Student: Which surface of the target does this binder cover?

Tutor: The target is the HTH-type transcriptional regulator SarZ. The 68-residue minibinder covers a helix rich in basic side chains, along with a neighbouring strand and loops. All the structures and binding effects here come from computation rather than measurement.

Student: The target sequence is: MPKKYARFLPTAESFNLEDFPFYWISQVNAQYVQNIDNVLKKYGLDNSRRRILLALNVKPHASVSELSDMVISKMSTTTKIVYRLKDEGYIETYSCKEDGRITRVHLTEKGQEMIVKINDLTSVILEQSFDGLTPLQIEKTMEILRHMFKNLAR

The starting binder is: SRMLGRLLDLAETPDERDDAFMVHNLAKQYADGDAEPEDRADIREIGDAYFQRQLGMDLDEFIRQMRQ

Binder D15 makes a salt bridge and a backbone hydrogen bond with target K86. What does D15Q do?

Tutor: The swap is predicted to be tolerated, leaving this candidate level with the parent, meaning the best design so far. Only an improvement replaces the parent. Q15 keeps the backbone bond and adds hydrogen bonds to target K86 and T93, which may offset the lost salt bridge.

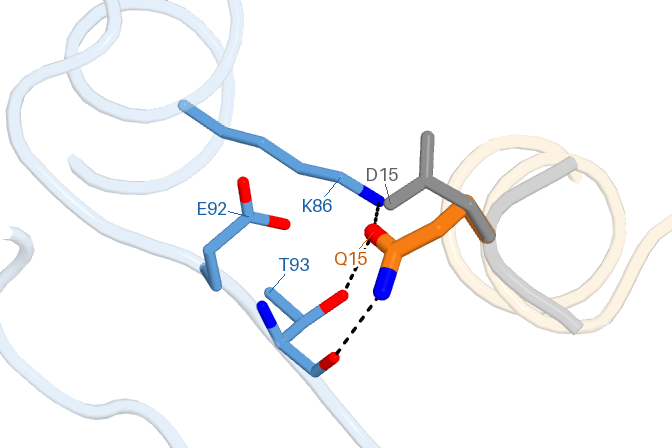
D15Q beside target K86, E92 and T93, with the old side chain gray, the new one orange and target residues blue. Throughout, dashed lines are the polar contacts of just the one model drawn; the description keeps to bonds found in a majority of the models.

Student: Binder F21 rests against target R101, V23 against Y83, and I46 against Y83 and R84. What about F21Q, V23L and I46Y together?

Tutor: Predicted affinity falls. No reliable bound arrangement emerges, so crowding around target Y83 is only a guess, and no single swap can be blamed.

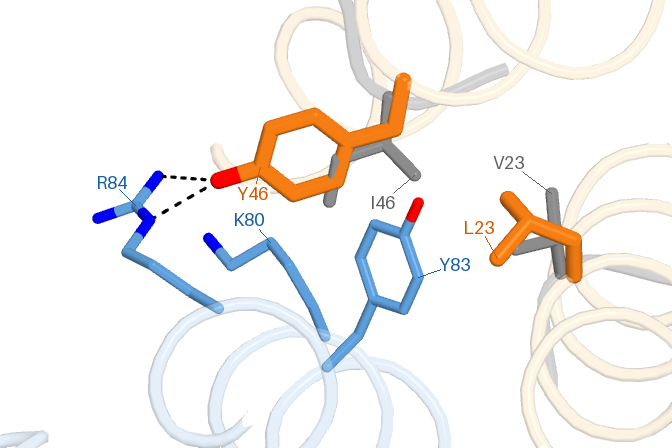
I46Y and V23L near target K80, Y83 and R84.

Student: D42, in the binder's third helix, forms salt bridges with target K80 and R84. How does D42N fare?

Tutor: It is predicted to be damaging. The candidate's placement is uncertain, but asparagine keeps roughly the same shape without the charge, suggesting that the charge matters between these basic residues.

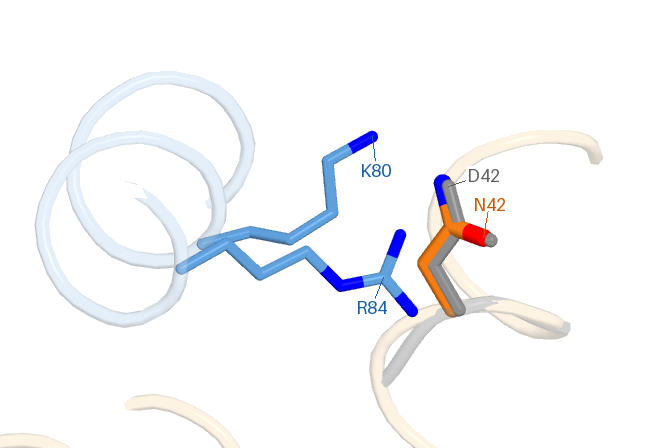
D42N laid onto the parent's pose, beside target K80 and R84.

Student: Back in the second helix, what if D15S replaces the aspartate paired with target K86?

Tutor: Predicted affinity rises sharply, and this becomes the parent. S15 hydrogen-bonds to K86 through both backbone and side chain. Glutamine also removes the charge, without benefit, so serine's small size may be what suits this spot.

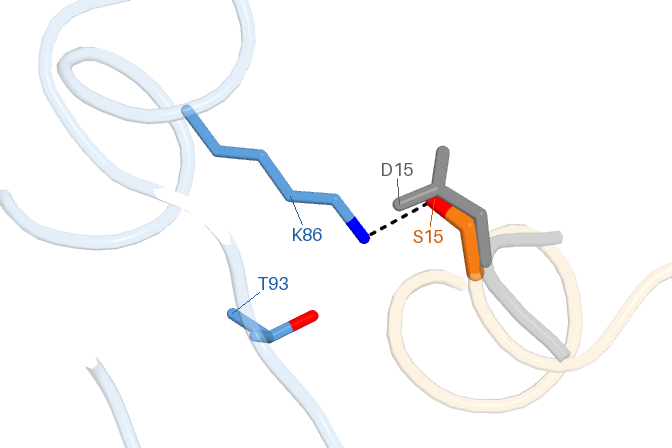
D15S beside target K86 and T93.

Student: In this parent, I46 lies against target K80, Y83 and R84. What happens with I46D?

Tutor: The modelled interface deteriorates badly, and the binder has no dependable placement. Despite the positive charges nearby, this position probably needs a nonpolar group against the tyrosine ring and the hydrocarbon stems of lysine and arginine.

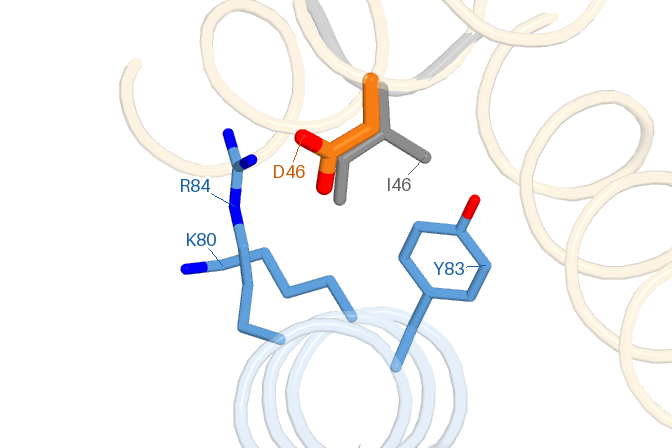
I46D laid onto the parent's pose, near target K80, Y83 and R84.

Student: Binder I43, on the same helix, touches target K80. And I43R?

Tutor: Predicted affinity decreases steeply. The new contacts cannot be trusted, but a long, positive side chain would plausibly be repelled by K80.

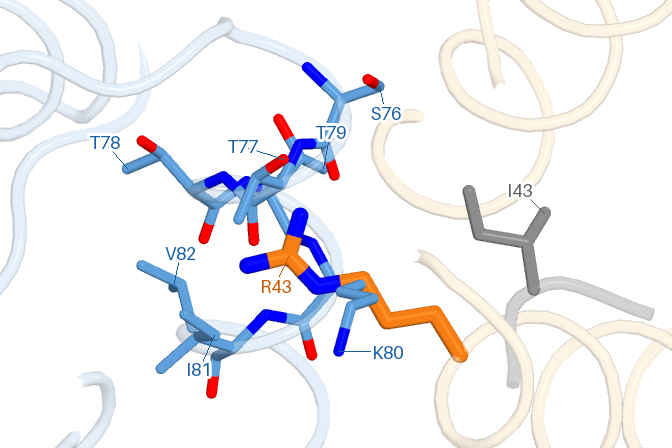
I43R laid onto the parent's pose, along target S76 through V82.

Student: Binder loop residue E12 has no lasting target contact, while M22 meets target T79 and Y83. What do E12K and M22L give?

Tutor: The pair is predicted to be advantageous, and both swaps carry forward. L22 adds target V82 to those contacts, while K12 finds no steady partner. Extra nonpolar packing could explain the gain, although the change in charge may also contribute.

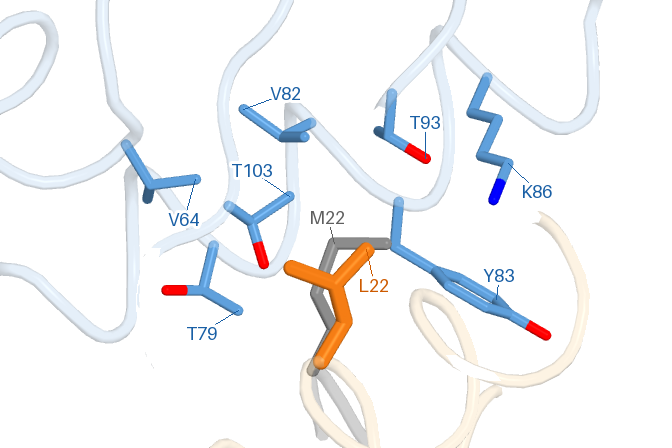
M22L among target T79, V82 and Y83.

Student: Binder S15 hydrogen-bonds to target K86, and E36 and E45 form salt bridges with target K74 and R84, respectively. How about S15T, E36A and E45D?

Tutor: There is a large fall in predicted affinity. T15 keeps only the backbone bond, A36 merely grazes the target, and the shorter D45 scarcely reaches R84. Losing three polar links at once probably accounts for it, in unknown shares.

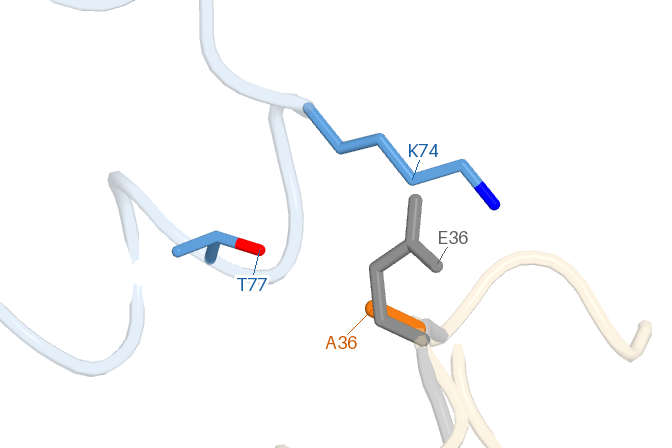
E36A beside target K74 and T77.

Student: With the parent's S15 at target K86 and F21 against R101, what follows from S15D and F21E?

Tutor: Together they are predicted to be severely damaging, and no convincing complex forms. Undoing the favorable serine swap likely contributes, so the effect of glutamate at 21 remains unclear.

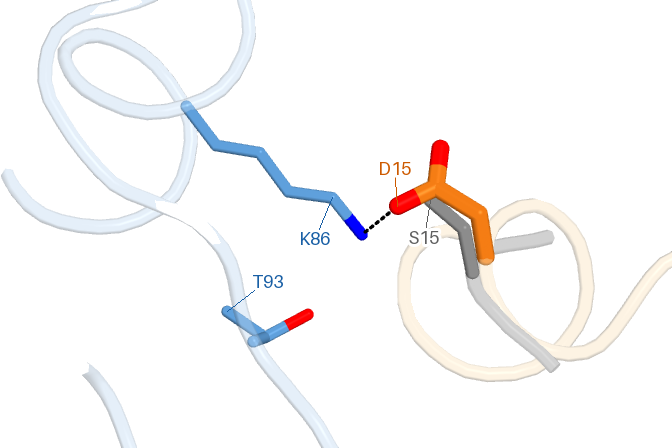
S15D beside target K86 and T93.

Student: Binder F21 contacts target R101, L22 contacts T79, V82 and Y83, and loop residue A35 just brushes S76. What about F21Y, L22M and A35V?

Tutor: The modelled interface improves, making this the parent. Y21 stays against R101, M22 retains only T79, and V35 settles onto S76. Elsewhere, binder D34 gains a salt bridge to target K74 and I43 gains packing against K80, while D42 loses its packing against R84. Valine may seat the loop better, but this candidate does not isolate it.

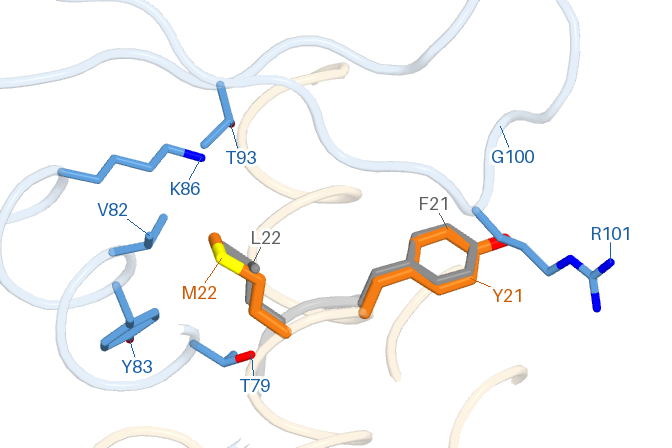
L22M and F21Y near target T79, V82, Y83 and R101.

Student: Binder D19 lies against target Y83 and forms a salt bridge with K86. What does D19H do?

Tutor: Predicted affinity falls a long way. H19 touches both residues, but the salt bridge disappears, as does binder S15's backbone bond to K86. The aspartate seems to hold this small network together.

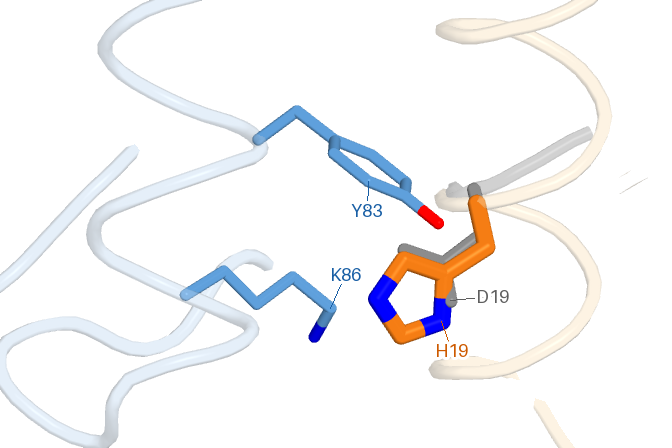
D19H beside target Y83 and K86.

Student: Binder K12 has no steady partner, and V35 sits against target S76. How do K12T and V35A fare?

Tutor: The modelled interface deteriorates greatly. T12 also lacks a partner, and A35 hardly reaches S76. Binder D34 loses its links to target K74 and S76, and I43 leaves K80, though D42 regains packing against R84. A loosened loop is plausible, but K12T may share the responsibility.

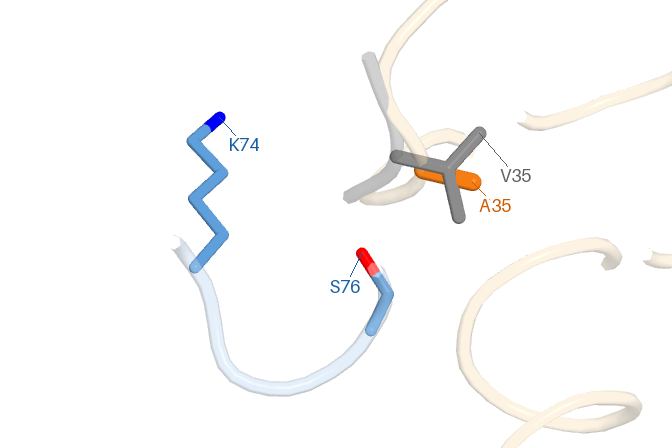
V35A beside target K74 and S76.

Student: Binder Y21 leans on target R101. What about Y21F alone?

Tutor: Predicted affinity is essentially unchanged, so the parent keeps tyrosine. F21 only skims target G100, which suggests that neither the hydroxyl nor the R101 contact adds much here.

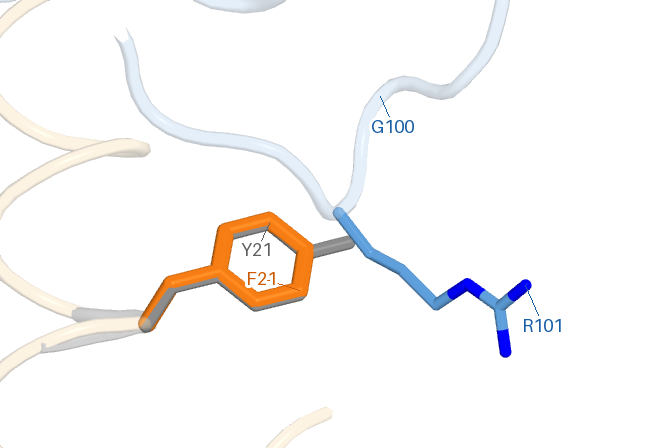
Y21F near target G100 and R101.

Student: Binder D18 hydrogen-bonds to T93 and S95 on the target's strand and lies against T93 and Y94. With K12 still unpartnered and V35 on target S76, what do K12E, D18A and V35A do?

Tutor: The combination is predicted to be tolerated, and the parent stays. A18 keeps the packing without the hydrogen bonds. A35 again barely meets S76, D34 loses its links, and I46 leaves target K80. However, binder P14 gains contact with target Y94 and a backbone bond to S95, and M22 reaches T93. Those gains may compensate, so alanine at 35 does not always accompany a loss.

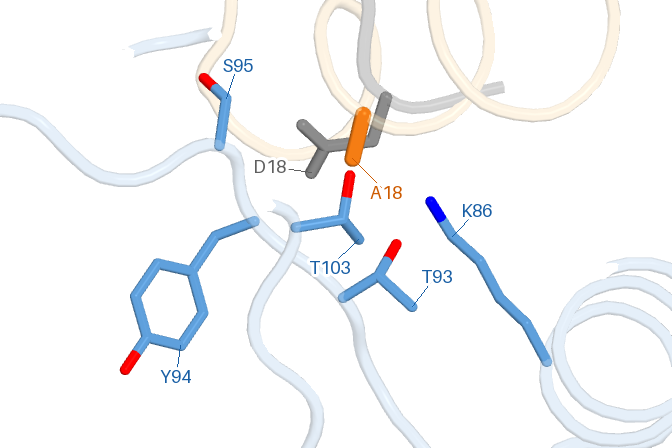
D18A beside target T93, Y94 and S95.

Student: Binder L26 nestles among target S76, T79 and K80, while E45 pairs with R84. What happens with L26V and E45W?

Tutor: Predicted affinity decreases substantially, with no trustworthy pose to inspect. Valine may be too short to fill leucine's space, and tryptophan cannot make the salt bridge. Either or both could be responsible.

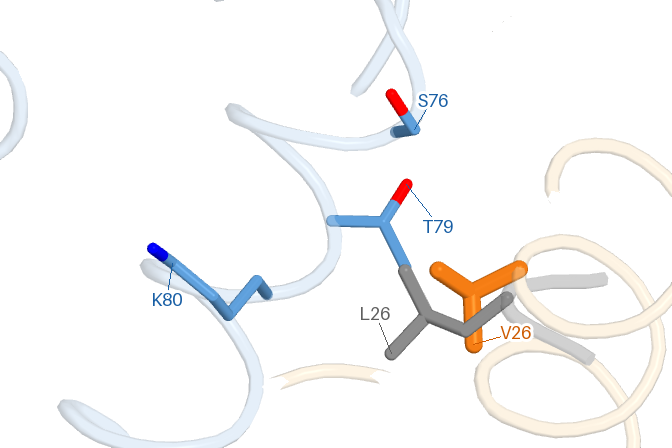
L26V among target S76, T79 and K80.

Student: Binder D18 bonds to target T93 and S95, Y21 touches R101, and M22 touches T79. What about D18V, Y21R and M22L?

Tutor: Predicted affinity holds about steady, and the parent is retained. V18 lies against target T93, Y94 and T103, L22 meets T79 and T103, and R21 only brushes G100. Added packing may make up for the missing hydrogen bonds.

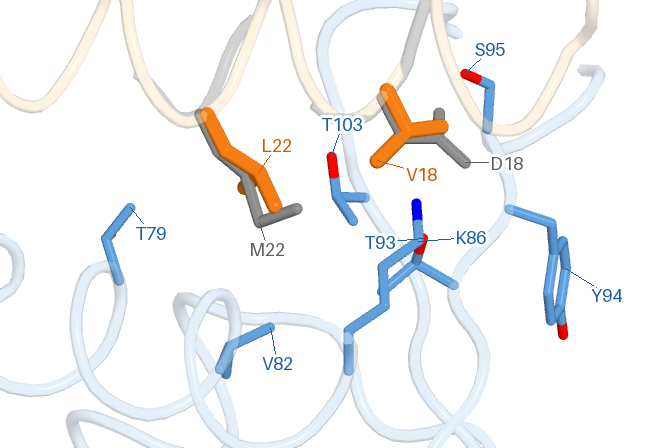
D18V and M22L near target T79, T93, Y94 and T103.

Student: Which candidate comes out best overall?

Tutor: The one produced by F21Y, L22M and A35V. It differs from the start by E12K, D15S, F21Y and A35V, with far higher predicted affinity and a confidently modelled interface.

Its sequence is: SRMLGRLLDLAKTPSERDDAYMVHNLAKQYADGDVEPEDRADIREIGDAYFQRQLGMDLDEFIRQMRQ

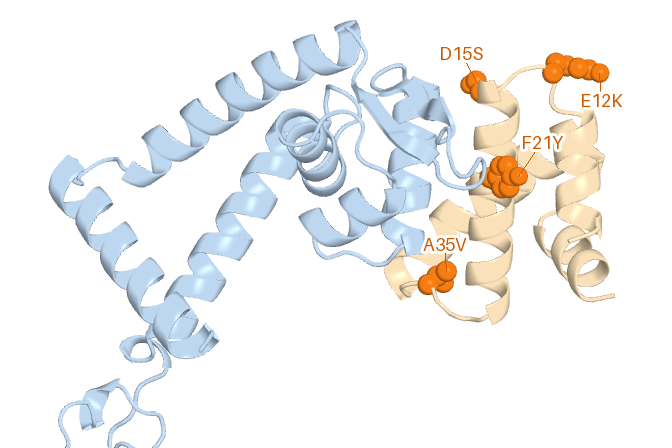
The whole final complex, with the target pale blue, the binder pale orange and side chains that differ from the start as orange spheres.

Student: So what does this target want from a binder?

Tutor: The predictions favor acidic side chains facing the target's basic ones: binder D19 at K86, D39 at K80, D42 between K80 and R84, E45 at R84, and D34 and E36 at K74. Single swaps support D19 and D42, while the others rest on contacts or combined swaps. Position 15 is the exception, where a small, neutral serine is preferred over aspartate or glutamine.

They also favor nonpolar packing along the target's helix, from binder V23, L26, I43 and I46, with methionine or leucine at 22 and probably valine at 35. Positions 18 and 21 look more permissive: tyrosine and phenylalanine serve about equally at 21, and small nonpolar residues at 18 are accepted alongside other swaps. The predictions argue against removing the negative charge at 19 or 42, placing arginine at 43, or putting aspartate at 46. Even on this positive surface, an added acid appears to be a poor trade for a well-placed hydrophobic side chain.